# Mutations in a minibinder against *Pyricularia oryzae* inosine triphosphate pyrophosphatase

The target is inosine triphosphate pyrophosphatase from *Pyricularia oryzae*.

Target sequence: MTTSAPRKTVNFITGNQNKLAEVQAILEPTIEVQSQKLDLIEVQGTLEEVTLDKVRRAAEQVEGPVLVEDTCLCFNALKGLPGPYIKWFMESIGHDGLNNLLAAYEDKSAQAVCTFGYSAGPGSEPILFQGITEGKIVPPRGPPFFGWDAIFEYEGQTYAEMDKAEKNKISHRGKALEKLQAWFAQREN

Starting binder sequence: QYFLQSYYYEPSKNILWLEAKDEDGKRRYFFIDFDDPSGDVNETPVTKDDDGDVVEYEVVPAPNATF

In silico complex, binder last:
């Protein structure tokens, strides 16, 4: 049997097959991307601290290269809150509750933030890849069942109103993926 | 019985989007397509990952839904 050096394998910690396919499209054929679902403790902290802790824990459990992802919605009037806690806010108070957080503020501006964290393994220093899309918080428009997409307006349309292909061109996750791809491409040279 | 939380009429598609809570307080999402002569209410159940992002969704008739 002729053996070649195996491709590097990266374990993307996700149960979301759409996210897996998206990362695979970016990193294959040079890097094999597998998925694994882990029960990770979510710490309190900044969006960077949350992602760094998550990727370090994932690397320790997998004992190999890992990739994690976190999404934040940050209101500028609230100094970046809800930030990494947006999932809890959406579940607890919904679209109208999120808008009500800004009722006393004229500044409705917000940032959608995606952060990927990569670690080569236990003890390795993680690398973060962050994408940011500027927008504002508005009353919900468009299909409401995609989380906070219906209240995040980019250039006159909410994410929920946008065609998926057009959204992907400007999204925080698309921007983070571009950085991830560029970093891996540089290392393969 | 559902407790309407918000709604949005999308003129370009002639669809009324609805967000409601069921009797257990769980959020449920519906729509009515006014170009559909049946006038049926439809539900869009979603499956979400641990981050709250949609993995998949369905369109399921909900003819007995009331708000």
């Amino acid at each position: 049997m002729t053996t070649s050096a195996p491709r590097k394998t990266v374990n993307f910690i996700t149960g979301n097959q759409n996210k897996l396919a998206e990362v695979q499209a970016i990193l294959e054929p040079t890097i094999e991307v597998q998925s694994q679902k882990l029960d990770l403790i979510e710490v309190q902290g900044t969006l960077e601290e949350v992602t760094l802790d998550k990727v370090r824990r994932a690397a320790e459990q997998v004992e190999g290269p890992v990739l994690v992802e976190d999404t934040c919605l940050c209101f500028n009037a609230l100094k970046g809150l809800p930030g990494p806690y947006i999932k809890w806010f959406m579940e607890s108070i919904g679209h109208d509750g999120l808008n009500n957080l800004l009722a006393a503020y004229e500044d409705k501006s917000a940032q959608a933030v995606c952060t990927f964290g990569y670690s080569a393994g236990p003890g390795s220093e993680p690398i973060l890849f962050q994408g940011i899309t500027e927008g504002k918080i508005v009353p919900p428009r468009g299909p409401p069942f995609f989380g906070w997409d219906a209240i995040f307006e980019y250039e006159g349309q909410t994410y929920a109103e946008m065609d998926k292909a057009e959204k992907n061109k400007i999204s925080h996750r698309g921007k983070a993926l571009e950085k991830l791809q560029a970093w891996f491409a540089q290392r393969e040279n | 019985q559902y407790f309407l939380q918000s709604y949005y009429y999308e003129p370009s598609k002639n669809i009324l989007w609805l967000e409601a809570k069921d009797e257990d307080g769980k959020r449920r999402y519906f729509f009515i397509d006014f170009d559909d002569p049946s006038g049926d209410v439809n539900e869009t159940p979603v499956t979400k990952d641990d981050d709250g992002d949609v993995v998949e969704y369905e369109v399921v008739p909900a003819p007995n839904a009331t708000f």

All structures and outcomes here are computed predictions, and no binding has been measured.

## Binder strands 5 and 6 and the loop between them

Round 1 introduces V55F into the starting design, which is the first template, and predicted affinity is greatly reduced. Binder Val55, on strand 6, rests against target Asn16 and hydrogen-bonds through its backbone to target Asn18. With Phe55, the binder has no reliable placement on the target. A backbone hydrogen bond requires close approach, which the bulkier ring may prevent. Val55 is kept.

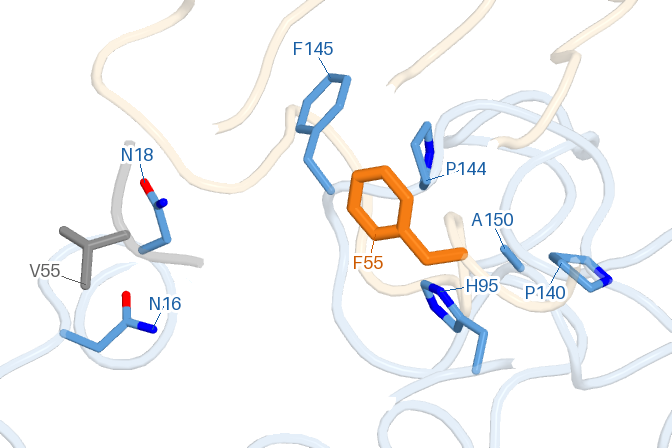
V55F overlaid on the template's pose, with the old side chain in gray, the new one in orange and target residues, including Asn16 and Asn18, in blue. In every panel, a dashed line is a polar contact in that particular model; some don't hold up in repeat predictions, and the text doesn't count them.

In round 2, V46Y, when placed in the template, seems strongly unfavorable to predicted binding. Binder Val46, on strand 5, makes a nonpolar contact with target Phe145, whereas the Tyr46 variant yields no well-defined complex. Although tyrosine can pair well with another aromatic ring, the space beside Phe145 may be too small for it. The mutation is dropped.

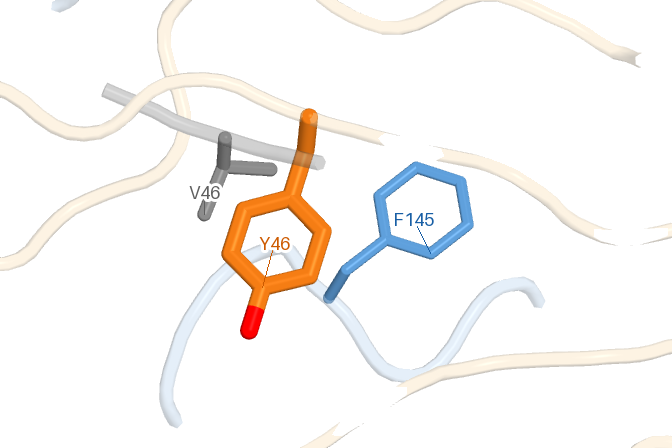
V46Y beside target Phe145.

When it comes to D51I, in round 3, modelled binding gets much worse. Asp51, in the binder's acidic loop, forms salt bridges with target Lys19 and Lys54, but also lies near the negative charges of target Glu42, Glu69 and Asp70. Isoleucine removes attraction and repulsion alike, and the variant's position on the target becomes uncertain. The salt bridges may outweigh the repulsion, or a hydrophobic side chain may be poorly tolerated among so many charges. Asp51 stays.

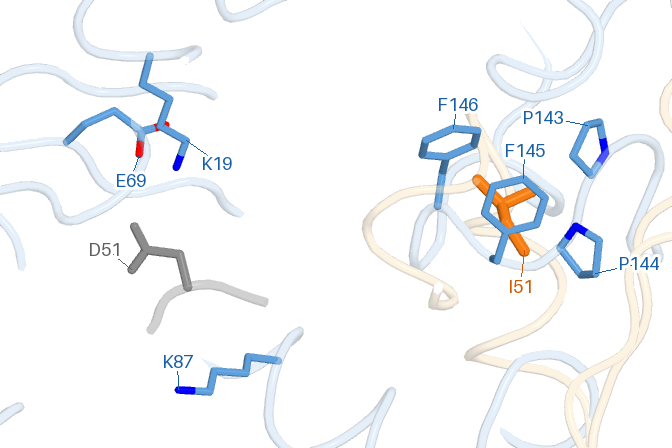
D51I superimposed on the template's pose, with target residues including Lys19, Glu69 and Lys87.

## Binder strand 3 and the loops

Round 4 tests R27W, and once this mutation is in place, the binder is predicted to bind far more tightly. Binder Arg27, on strand 3, hydrogen-bonds to the backbone of target Ile93. Trp27 instead hydrogen-bonds to the backbone of target Met90 and Glu91 and lies against Glu91 and Gly94. The indole plausibly suits this helix end because it combines a hydrogen-bond donor with a broad, rigid face that can approach a glycine closely.

Elsewhere, binder Ser6 gains a hydrogen bond to target Asp96. Binder Tyr8 gains contact with target Pro140 and trades its packing against target Gly142 for a hydrogen bond to that residue's backbone. The R27W variant becomes the template.

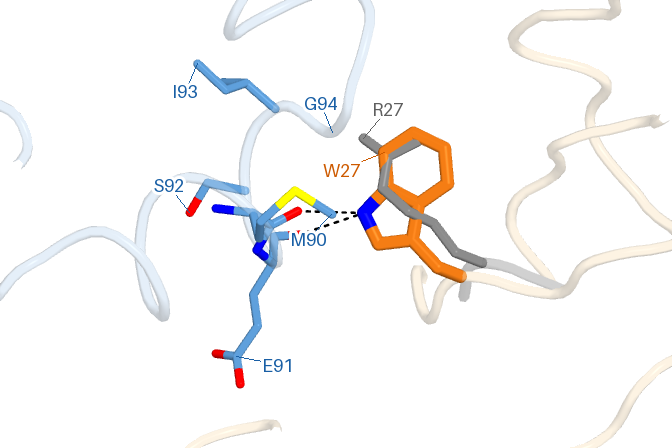
R27W with the target stretch from Met90 to Gly94.

In round 5, the K13N variant's predicted affinity stays roughly level with that of the template. Binder Lys13, in a loop, only grazes target Pro143, and Asn13 has no lasting contact. Binder Glu10 gains packing and a hydrogen bond at the backbone of target Gly142, but approaches the like charge of target Glu161. The Ser6 hydrogen bond is lost, as are the salt bridges from binder Asp49 to target Lys19 and from binder Asp51 to target Lys54. These changes may offset one another, and Lys13 is retained.

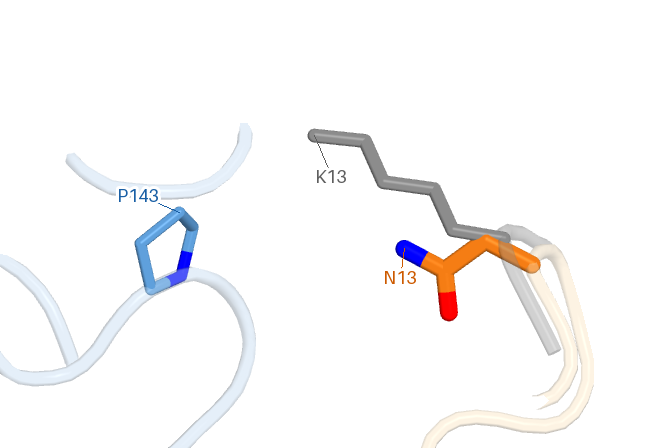
K13N near target Pro143.

With V54S, in round 6, the binder is expected to grip the target far less well. Val54, at the end of the binder's acidic loop, sits against target Phe146. The Ser54 variant finds no dependable binding position, presumably because a small polar side chain is a poor partner for the phenyl ring. The template keeps Val54.

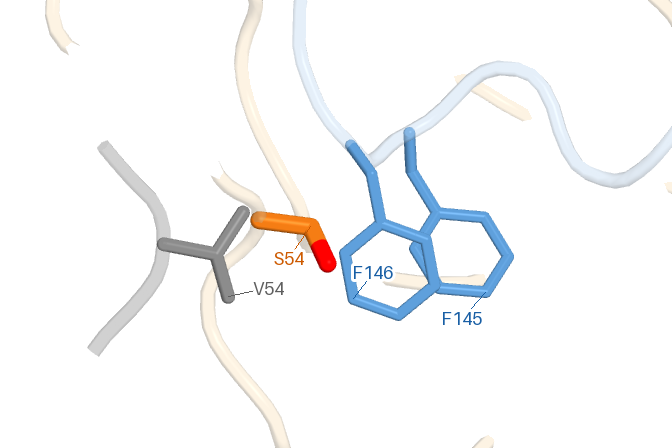
V54S laid onto the template's pose, with target Phe145 and Phe146.

## Binder strands 2, 3 and 5

Predicted affinity after E19Y, the mutation of round 7, is sharply reduced. In the template, binder Glu19 on strand 2 hydrogen-bonds to target His95 and lies against His95 and Pro144, despite the nearby negative charge of target Asp96. Tyrosine would relieve that repulsion, yet no convincing complex emerges. The carboxylate's bond to the histidine may matter more, or the ring may not fit. Glu19 remains.

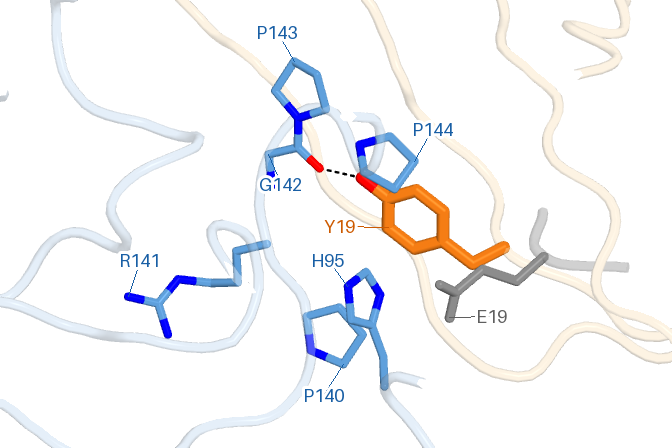
E19Y with target His95 and the loop from Pro140 to Pro144.

In round 8, placing Y29M in the template appears highly unfavorable to computed binding. Binder Tyr29, on strand 3, presses against target Pro144 and Phe145, while the Met29 variant cannot be placed with confidence. Aromatic rings pack well against both proline and phenylalanine, and flexible methionine probably cannot replace that flat surface. The mutation is not carried forward.

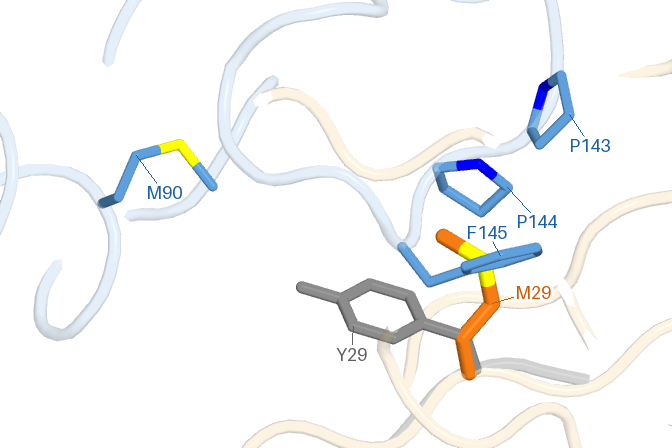
Y29M overlaid on the template's pose, with target Met90, Pro143, Pro144 and Phe145.

As for W27V, in round 9, predicted binding gets far worse. Binder Trp27 both covers target Glu91 and Gly94 and hydrogen-bonds to the neighboring target backbone. With Val27, the binding arrangement is unresolved. Valine has no side-chain donor and is probably too short to cover this surface, so Trp27 stays.

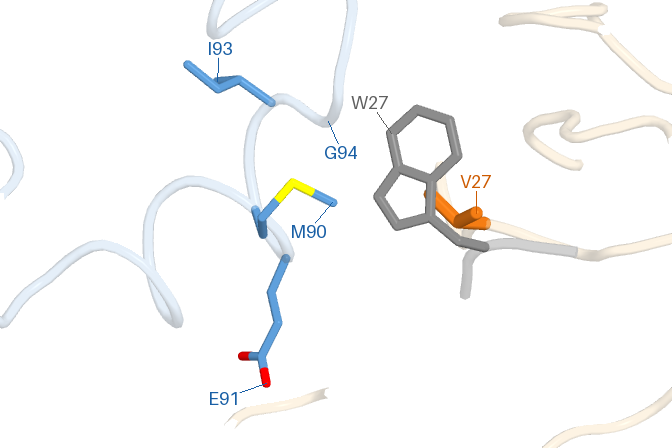
W27V facing target Met90, Glu91, Ile93 and Gly94.

Once V46N is introduced, in round 10, the binder is modelled as binding much more loosely. Binder Val46 meets target Phe145 in the template, but the Asn46 variant settles into no reliable pose. Asparagine is near valine in size but polar. Together with V46Y, this suggests that the site favors a side chain that is both compact and nonpolar, and Val46 is again kept.

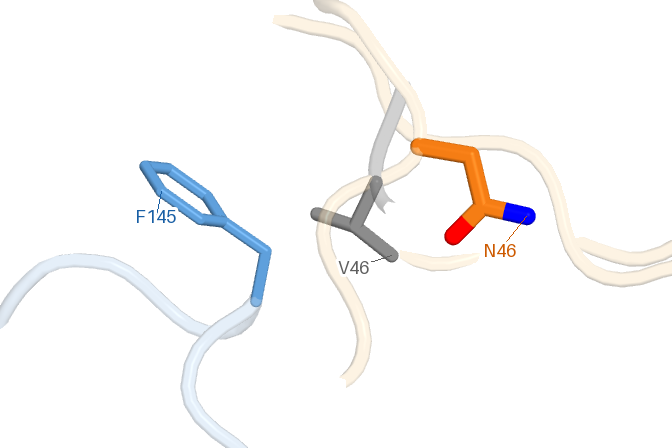
V46N superimposed on the template's pose, next to target Phe145.

In round 11, the K21S variant's predicted affinity sinks far below the template's. Binder Lys21, on strand 2, only brushes target Glu91 and Ser92, and Ser21 makes no persistent contact. Binder Ser6 loses its hydrogen bond to target Asp96, while binder Tyr8 regains packing against target Gly142. These modest changes do not readily explain so large a drop, although longer-range attraction between the lysine and Glu91 may contribute. Lys21 is retained.

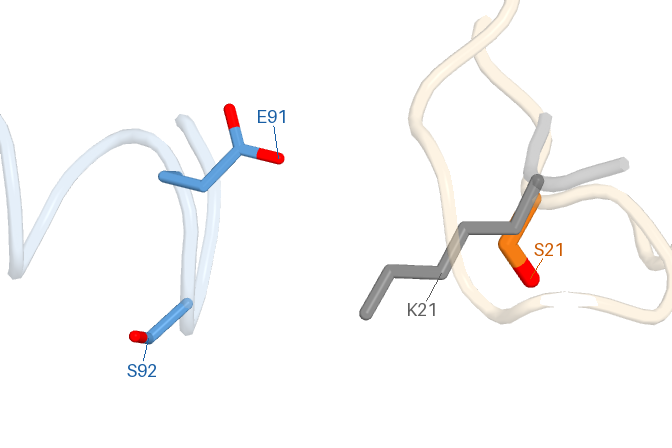
K21S near target Glu91 and Ser92.

With W27H, in round 12, the binder's predicted grip is much weaker. Binder His27 makes only glancing contact with target Glu91 and Gly94 and lacks the hydrogen bonds of Trp27. Binder Ser6 loses its bond to target Asp96 and binder Glu19 its packing against target Pro144, while binder Tyr8 again lies against target Gly142. Histidine is also aromatic and can donate a hydrogen bond, so the indole's greater reach appears to matter. The template is unchanged.

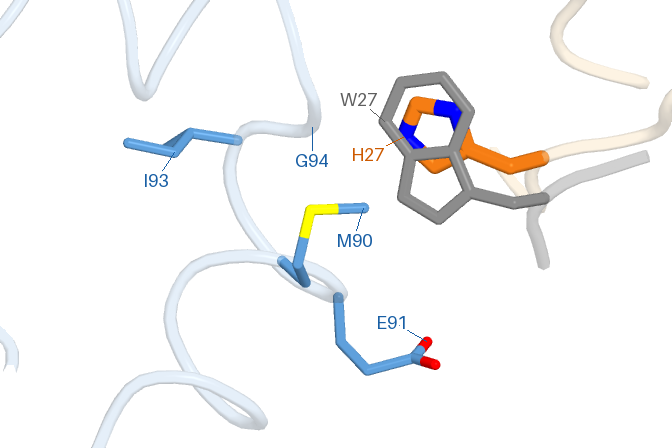
W27H with target Met90, Glu91, Ile93 and Gly94.

Computed affinity after W27L, in round 13, is also greatly reduced. In place of the close packing and hydrogen bonds of Trp27, binder Leu27 merely skims target Met90 and Glu91. The same shifts at binder Ser6, Tyr8 and Glu19 follow as with histidine. Hydrophobicity alone seems insufficient here, and Trp27 remains.

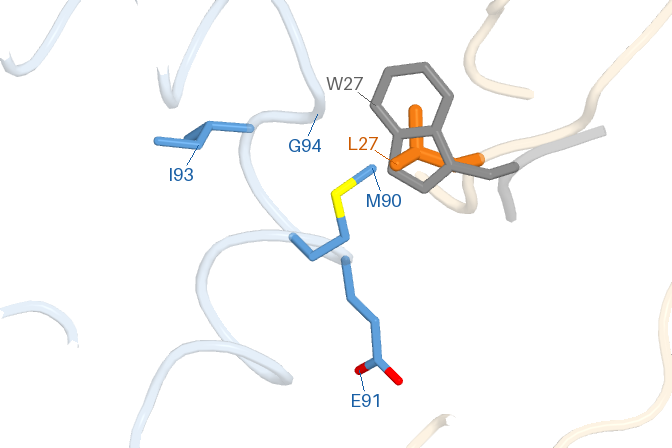
W27L beside target Met90, Glu91, Ile93 and Gly94.

## Binder strands 4 and 5

In round 14, T44V, when placed in the template, is predicted to be favorable to binding. Binder Thr44, on strand 4, lies against target Phe145, and so does Val44. Replacing the hydroxyl with a methyl preserves the branched shape that suits a strand and probably gives the ring a better nonpolar partner. Binder Asp53 also no longer sits close to the like charge of target Glu69, which may help. The R27W+T44V design becomes the template.

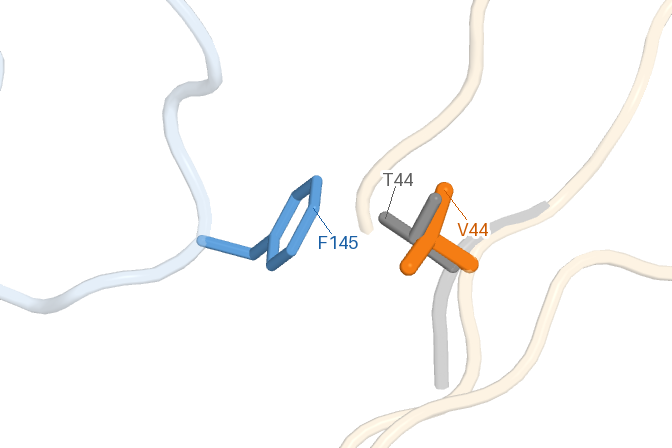
T44V against target Phe145.

When it comes to T47E, in round 15, predicted binding stays about where it was. Neither Thr47 nor Glu47, on binder strand 5, holds a contact with the target. Neighboring side chains on a strand point to opposite faces, so this one probably points away from the surface that binder Val46 touches. Thr47 is kept.

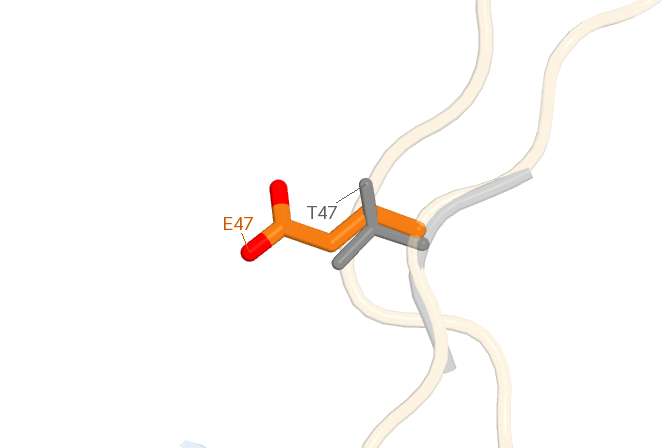
T47E, with no target residue close enough to be drawn.

## The whole interface

The best design overall is R27W+T44V, which is predicted to bind far better than the starting design and has a confidently modelled interface.

Final binder sequence: QYFLQSYYYEPSKNILWLEAKDEDGKWRYFFIDFDDPSGDVNEVPVTKDDDGDVVEYEVVPAPNATF

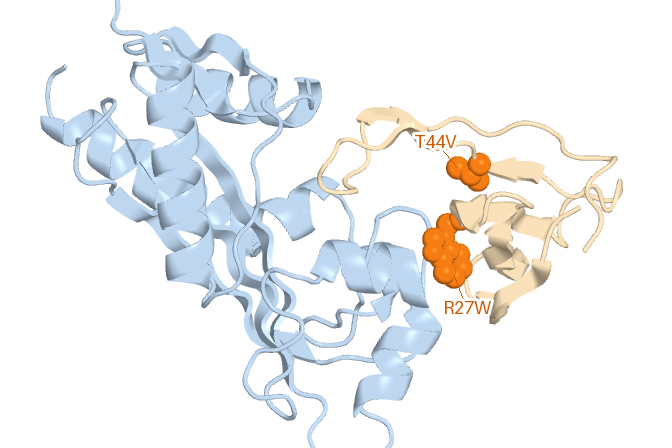
The final complex, with the target in pale blue, the binder in pale orange and the side chains changed by R27W+T44V as orange spheres.

The predictions favor a binder that meets the target loop from Pro140 to Phe146 with aromatic and compact nonpolar side chains. Binder Tyr8, Trp17, Tyr29 and Tyr57 supply the rings, although only Tyr29 is tested by mutation. Valines at binder positions 44, 46 and 54 suit target Phe145 and Phe146, and binder Val55 fits beside target Asn16 and Asn18. At the target helix end from Met90 to Gly94, the predictions favor a large aromatic hydrogen-bond donor, with tryptophan at binder position 27 well ahead of arginine, valine, histidine and leucine.

Among polar residues, they favor keeping binder Glu19 against target His95, binder Asp51 near target Lys19, and binder Lys21 despite its sparse contacts. The final model also pairs binder Asp49 and Asp53 with target Lys19, binder Asp50 with target Lys37, and binder Ser6 with target Asp96.

The predictions disfavor large rings at binder positions 19, 46 and 55, polar side chains at 46 and 54, loss of the ring at 29, and a hydrophobic replacement at 51. The mutations tried at the peripheral positions 13 and 47 make little predicted difference.